Engineer: The target is an IPExxxVDY family protein from Bacteroidota, or possibly one domain of it: MQSLFTAEELELSYPIIHGVVSSSHPVTLGFVLSQHPDFDVELYDDVVNYSKDSLHVAYRIKYLEDDTKCLLIKNKGTKELLYKKYKQVDYLICAMNEEEINTEIIEIIRKLSGIMICFALDNPNQKEILNFMQLQ

The starting nanobody, numbered sequentially along its chain, is: DVQLVESGGGLVQAGGSLGLSCAASGTTYDVLAMGWYRQAPGKQREMVATSKQDGILDYADSAKGRFTISRDNAKNTVYLQMNSLKPEDTAVYYCNYFVPIRRGNFSQYWGQGTQVTVSS

Co-folded model of the target and the binder:
Amino acid sequence: MQSLFTAEELELSYPIIHGVVSSSHPVTLGFVLSQHPDFDVELYDDVVNYSKDSLHVAYRIKYLEDDTKCLLIKNKGTKELLYKKYKQVDYLICAMNEEEINTEIIEIIRKLSGIMICFALDNPNQKEILNFMQLQ
Amino acid sequence: DVQLVESGGGLVQAGGSLGLSCAASGTTYDVLAMGWYRQAPGKQREMVATSKQDGILDYADSAKGRFTISRDNAKNTVYLQMNSLKPEDTAVYYCNYFVPIRRGNFSQYWGQGTQVTVSS
Repeated sequence: MQSLFTAEELELSYPIIHGVVSSSHPVTLGFVLSQHPDFDVELYDDVVNYSKDSLHVAYRIKYLEDDTKCLLIKNKGTKELLYKKYKQVDYLICAMNEEEINTEIIEIIRKLSGIMICFALDNPNQKEILNFMQLQ
Repeated sequence: DVQLVESGGGLVQAGGSLGLSCAASGTTYDVLAMGWYRQAPGKQREMVATSKQDGILDYADSAKGRFTISRDNAKNTVYLQMNSLKPEDTAVYYCNYFVPIRRGNFSQYWGQGTQVTVSS
């Protein structure tokens, strides 16, 4: 199912990405997420940027109420930011596999220890979306 | 431009109390989140207490039960009441504000810091 659409088509209908500001290391944040009773959390394969030279730590979050899933992805990878427009954002919450994110997931995440803010980002444009195409 | 002014630091004996305040000026927007951080010599800056998005409070383990963060939205001021102070609380304390801007983004501001010294 991934990459069934052009970058232009994805830009028009890409699921909303949320930005997270947190000074927590990915391992600490993964632990905090996994302790929440409504979440099933696993370390996911690193997300790779379009140029395939930057690796970004990721966790898959499953919301147990409805089995929907999303990824929490570290914005700063081994070489670059995944969403370069948002330099101050530490993590991104992204939909995966054409699933929409249940807004309850976002509300829970806002309340977790170590999360300072969590908010909706502008949709990526055609250039920006290249780093996100593989997630759908 | 947002400007942050901290006050209330000083020298206190172990077991004593201090109240810190930080007033923000120069913004017409509601402050998204605010908090207190500290940095001891030779150490990294660390979170002490925050009033997060939606007003949820978060405390470092070292501060729980002794420190209380509060805010006065009408004055754009955040406070930190510090009780039962210990020598290891000695640090420069910084306030930190998150102010929203357009496109779902924000600006982060830091105060210049106020010294807290706890003598044994």

Analyst: All the structures and binding outcomes here come from computation, and none is a measurement.

Engineer: How does the nanobody fare with D54V/F98D?

Analyst: It is far inferior by the score, with no reliable placement on the target. Replacing CDR2's Asp54 removes a like charge near the target's Glu107, but CDR3's Phe98 originally rests against target residues Val21, Met116 and Ile117. Putting a charge on that greasy patch is the likelier problem, though the substitutions aren't separated.

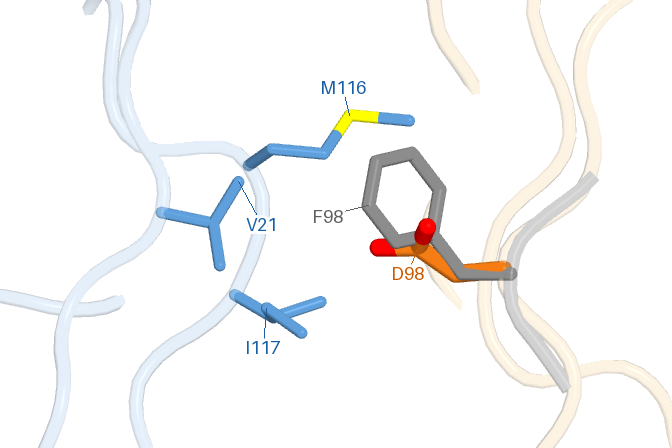
F98D overlaid on the earlier pose near target Val21, Met116 and Ile117, with the old side chain gray, the new one orange and target residues blue. Each close-up shows one of several predicted models, with close polar atoms joined by dashes; the text follows the consensus of the predictions, so the two can differ.

Engineer: What about R103P/G104Q/Q108R, all in CDR3?

Analyst: This mutant is superior by the score and becomes the best design so far. Gly104 only skims the target, whereas Gln104 reaches its Leu121 and Asp122. Pro103 gives up arginine's faint contact with Asp122, and Arg108 brushes the target's Gln88 and now Val21. The glutamine's added surface may help, but the credit is shared.

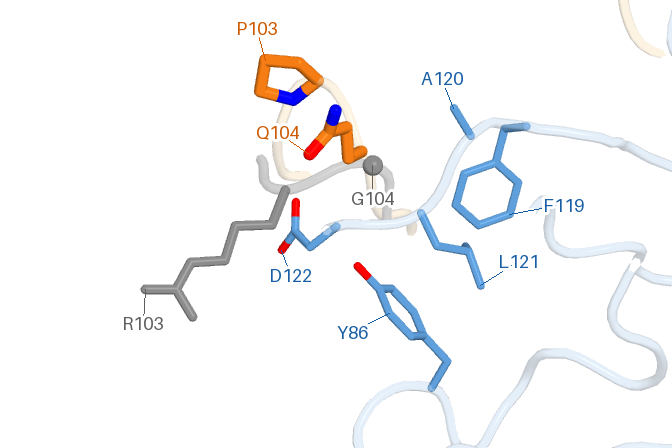
G104Q and R103P beside target Tyr86 and Phe119 through Asp122.

Engineer: Building on that, what does V31I/Q53H do?

Analyst: By the score it is inferior, so it is dropped. CDR2's Gln53 leans on the target's Arg110, while His53 merely grazes Ile117, a loss that may explain the result. Position 31, in CDR1, makes no lasting contact with either side chain.

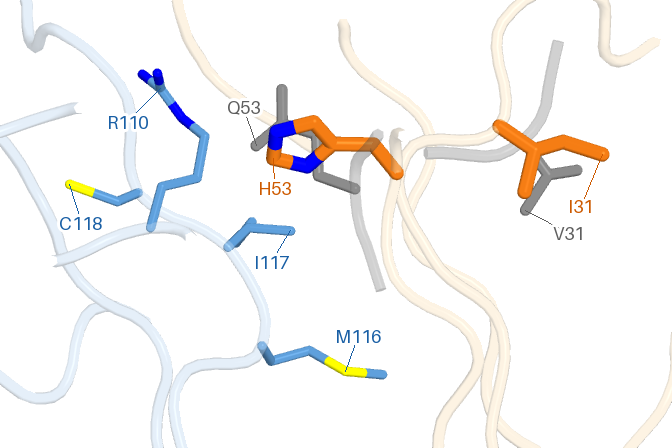
Q53H and V31I, with target Arg110, Met116, Ile117 and Cys118.

Engineer: And Q53H/I56T?

Analyst: That pair is far inferior by the score. In the best design so far, Gln53 and Ile56 lie against the target's helical residues Arg110 and Lys111. Changing both may loosen CDR2's hold there, but the mutant's position is too uncertain to read new contacts.

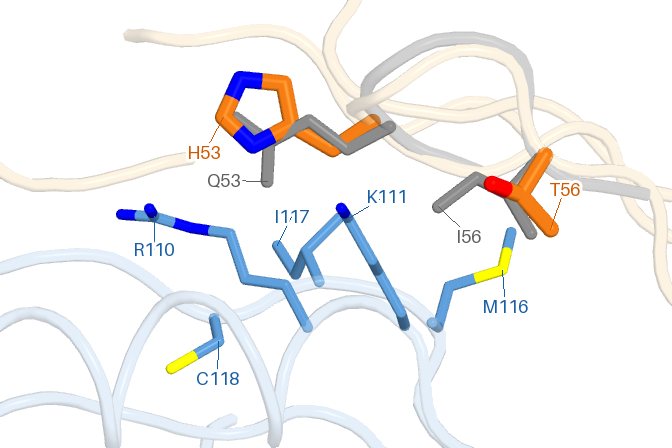
Q53H and I56T near target Arg110, Lys111 and Met116 through Cys118.

Engineer: Where does D58S/Q104L/S107T land?

Analyst: It is inferior by the score, by a wide margin, and yields no trustworthy complex. CDR2's Asp58 normally hydrogen-bonds to the backbone of target Gly114, which a shorter serine may not reach. Leucine at 104 also offers nothing polar to the target's Asp122, while Ser107 has only a glancing contact to lose.

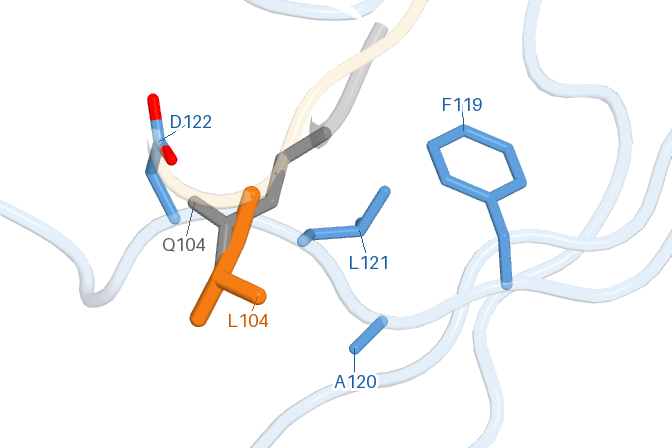
Q104L alongside target Phe119, Ala120, Leu121 and Asp122.

Engineer: What happens with D30E/R102S?

Analyst: The mutant comes out inferior by the score. Neither position 30 in CDR1 nor 102 in CDR3 engages the target consistently, before or after, so the contacts don't explain it.

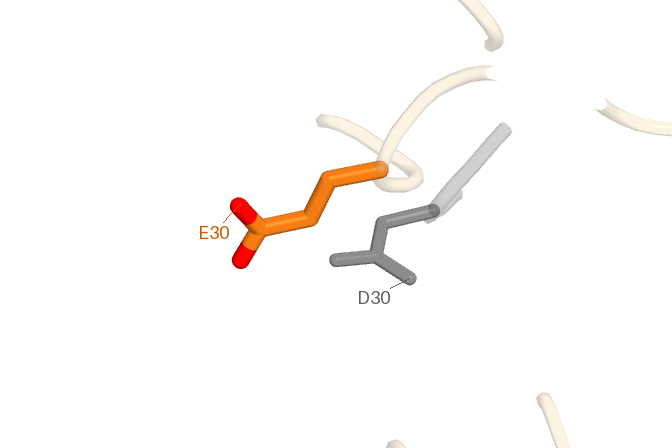
D30E, with no target residue near enough to draw.

Engineer: How about Q104D/F106M/R108T?

Analyst: By the score, that is far inferior, and no dependable binding mode emerges. The nanobody's Phe106 spans the target's Val21, Gln88, Ile117 and Phe119, and flexible methionine may be a poor replacement for the flat ring. Asp104 could also repel target Asp122, and Arg108's light contacts are at stake too.

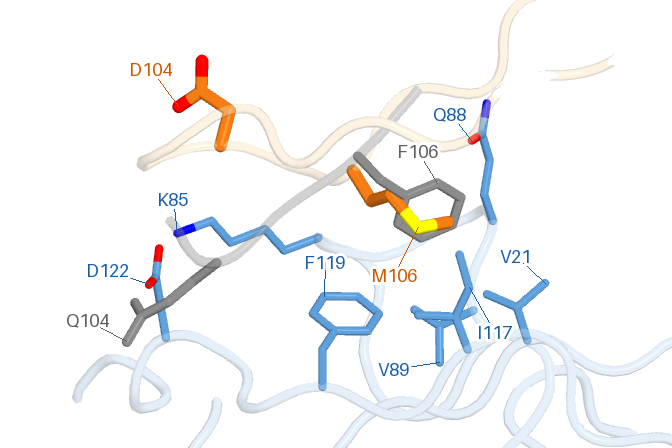
F106M and Q104D, with target residues including Val21, Gln88, Ile117, Phe119 and Asp122.

Engineer: What do the predictions make of A33I/Q53M?

Analyst: It is far inferior by the score, and the nanobody finds no convincing seat. CDR1's Ala33 sits against the target's Met116, where isoleucine may be too bulky. Methionine also replaces the polar glutamine beside target Arg110, so either could contribute.

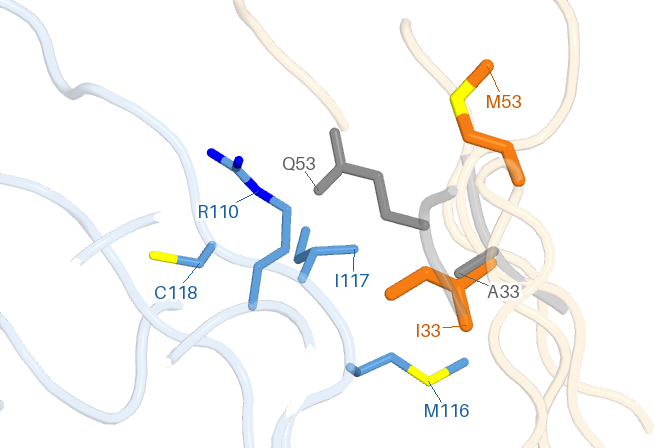
Q53M and A33I overlaid on the earlier pose, near target Arg110 and Met116 through Cys118.

Engineer: And A33V/M34I, both in CDR1?

Analyst: This one is also far inferior by the score, with its placement unresolved. The nanobody's Met34 has no regular target contact, though changing it could disturb the fold. Two mutants with branched residues at 33 now fare badly, suggesting little room beside the target's Met116.

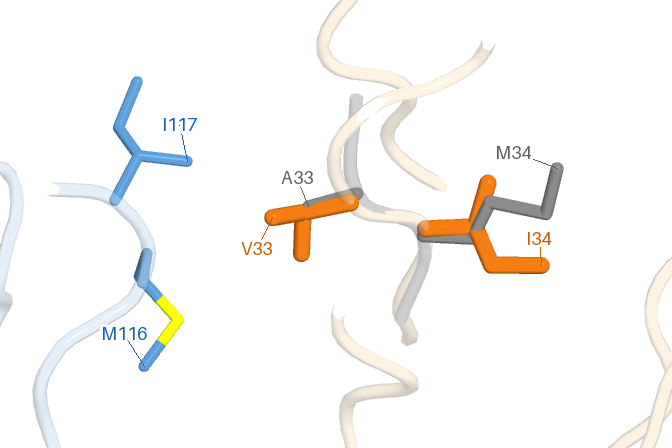
A33V and M34I by target Met116 and Ile117.

Engineer: What comes of Q53H/I56T/P100G?

Analyst: It is superior by the score, and all three substitutions carry forward. The contacts with target Arg110 and Lys111 at 53 and 56 go, but His53 meets Ile117 and forms a backbone-to-backbone hydrogen bond with Met116. The nanobody's Tyr37 and Asn96 gain contacts with target Ser23, and its Gln44 with His25, while CDR3 loses contacts at 104, 105 and 106.

Since Q53H/I56T alone is far inferior, P100G makes the difference in this combination. Position 100 stays clear of the target, so glycine presumably acts by freeing CDR3 to settle differently.

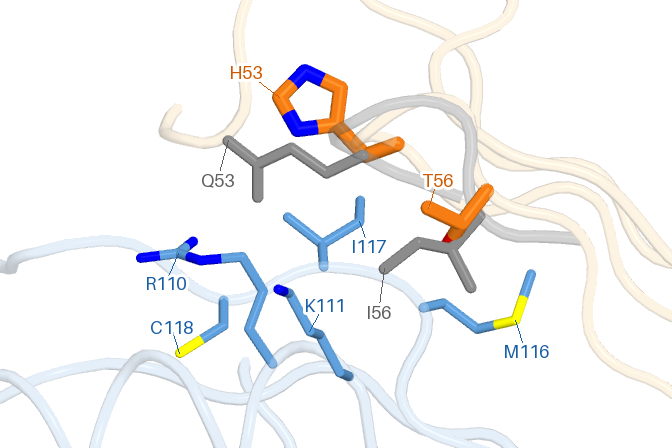
Q53H and I56T, with target Arg110, Lys111 and Met116 through Cys118.

Engineer: From there, how does F98Y/P103F compare?

Analyst: It ranks as inferior by the score and is set aside. Tyr98 keeps the contacts with target Val21, Met116 and Ile117 and adds a hydrogen bond to Ser23. Phe103 lies against the target's Ile117 and Phe119, as Pro103 now does. However, His53 loses its contact with Ile117, perhaps displaced indirectly by the added bulk.

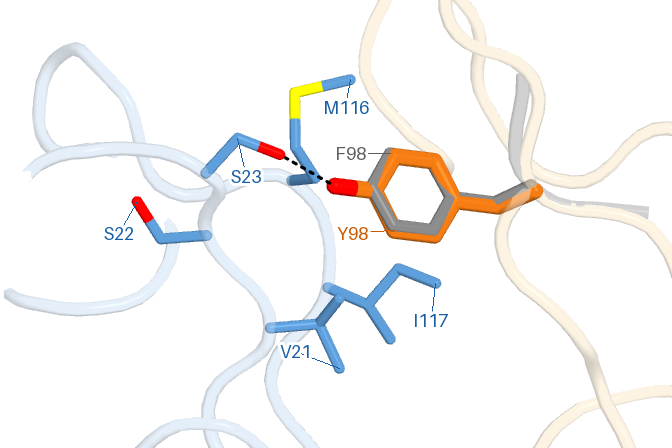
F98Y near target Val21 through Ser23, Met116 and Ile117.

Engineer: What about P103I/F106L/R108Y?

Analyst: By the score it is greatly inferior, with no credible docked arrangement. In the best design so far, Arg108 forms a salt bridge with target Asp90 and a hydrogen bond to Gln88's backbone. Tyrosine cannot supply that charge, leucine removes the Phe106 ring from Val21 and Gln88, and Ile103 may reshape the loop. Their separate effects are unknown.

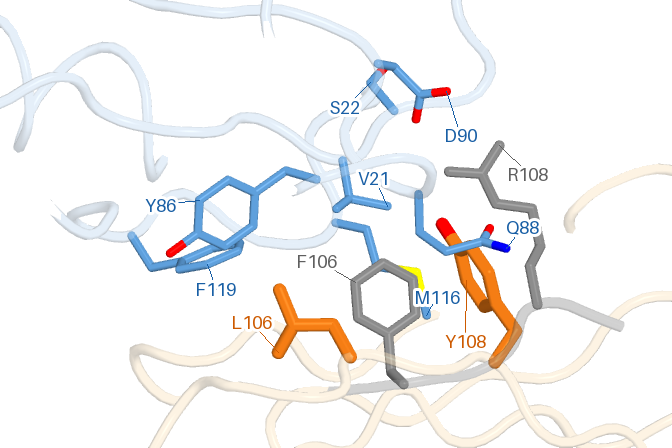
R108Y and F106L, with target residues including Val21, Gln88, Asp90 and Phe119.

Engineer: How does I101P/R102S do?

Analyst: The pair is superior by the score and joins the best design so far. Neither CDR3 position holds a contact with the target, old or new. Proline might steady the loop, but that is inference. R102S also appears in an inferior mutant, so it cannot be called helpful on its own.

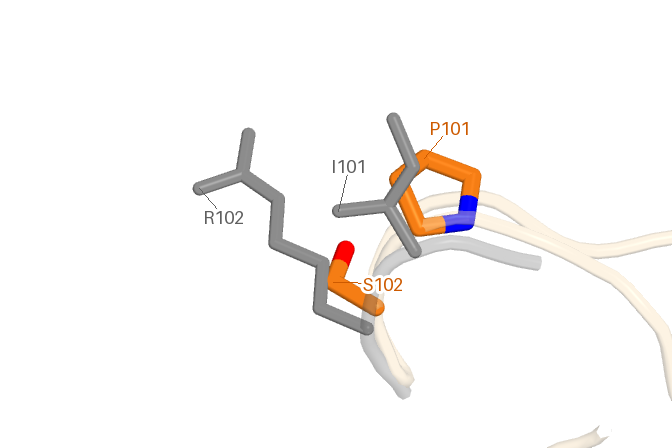
I101P and R102S, with no target residue within drawing range.

Engineer: And G35S/N105S/F106I?

Analyst: That mutant proves far inferior by the score. Phe106 sits firmly against target Val21, Gln88 and Ile117, which Ile106 only brushes. Ser105 loses a faint contact with Gln88, and Ser35 grazes Met116 as glycine does. The nanobody's Tyr37 gains a contact with Met116, but His53 loses its backbone bond there, and Asn96 and Trp110 let go of target Ser23. Losing the ring may unsettle the wider interface.

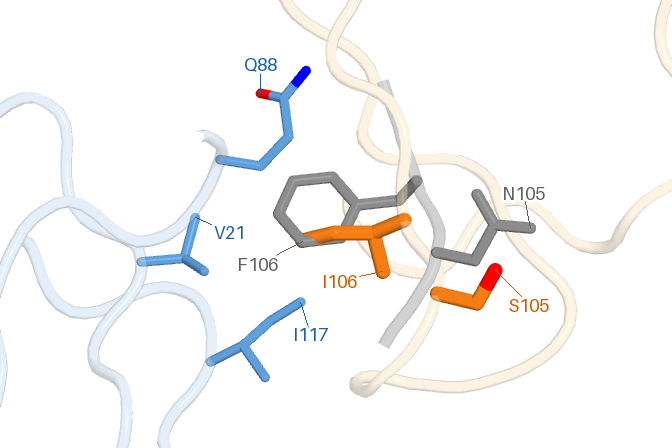
F106I and N105S beside target Val21, Gln88 and Ile117.

Engineer: What does F98Y/P103L give?

Analyst: It is superior by the score, and both substitutions stay. Tyr98 retains the hydrophobic contacts while hydrogen-bonding to the side chain and backbone of target Ser23. Leu103 touches the target's Phe119 and, having the backbone NH that proline lacks, may be better equipped for its new backbone bond to Gln88. Ala33 gains target Ile117 as Leu32 loses it, Phe106 gains Phe119 as Gln104 loses it, and Arg108 drops its bond to Gln88.

F98Y is inferior when paired with P103F, so leucine may fit better, although positions 101 and 102 also differ between those mutants.

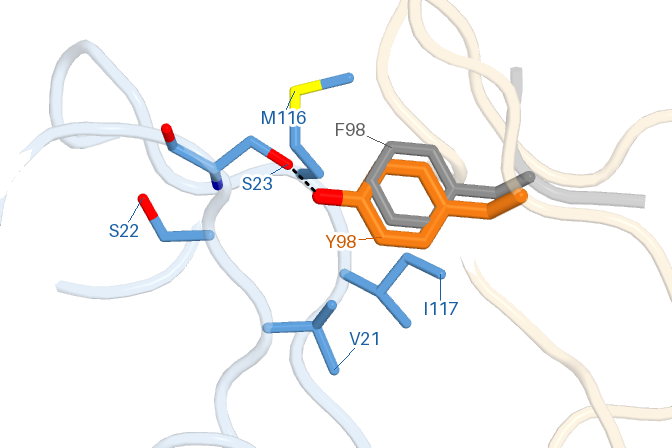
F98Y, with target Val21 through Ser23, Met116 and Ile117.

Engineer: Which design is best overall?

Analyst: That last mutant, which is far superior to the start by the score and has a confidently predicted interface. It carries Q53H/I56T/F98Y/P100G/I101P/R102S/R103L/G104Q/Q108R, and its sequence is: DVQLVESGGGLVQAGGSLGLSCAASGTTYDVLAMGWYRQAPGKQREMVATSKHDGTLDYADSAKGRFTISRDNAKNTVYLQMNSLKPEDTAVYYCNYYVGPSLQNFSRYWGQGTQVTVSS

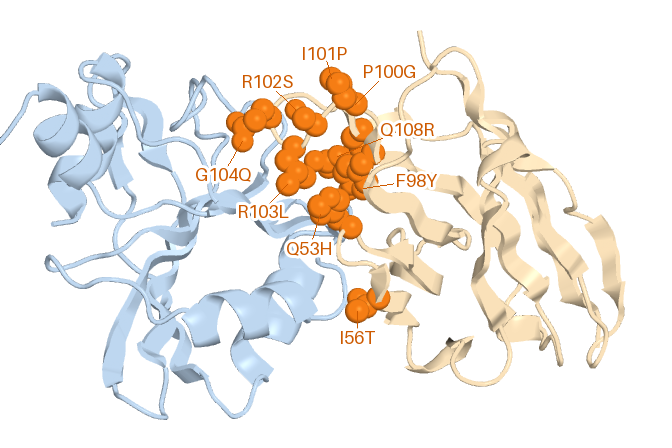
The whole final complex, with the target pale blue, the nanobody pale orange and side chains that differ from the start as orange spheres.

Engineer: So what does this target want from a binder?

Analyst: The predictions favor covering its hydrophobic patch of Val21, Met116, Ile117 and Phe119 with aromatic rings at nanobody positions 98 and 106, a small alanine at 33 and leucine at 103.

Around that patch, they favor polar partners. Lys52 bonds to the target's backbone at Arg110, Lys111, Leu112 and Ile115, His53 to the backbone of Met116, and Asp58 to Ser113 and Gly114. The nanobody's Asn96 and Tyr98 bond to target Ser23, its Gln104 to Tyr86, and its Arg108 pairs with Asp90. Loop residues away from the target count too, notably glycine at 100 alongside His53 and Thr56.

The modelled outcomes argue against a charge at 98, branched side chains at 33, losing the ring at 106, and replacing Asp58 or Arg108, though each of those warnings comes from mutants with several substitutions.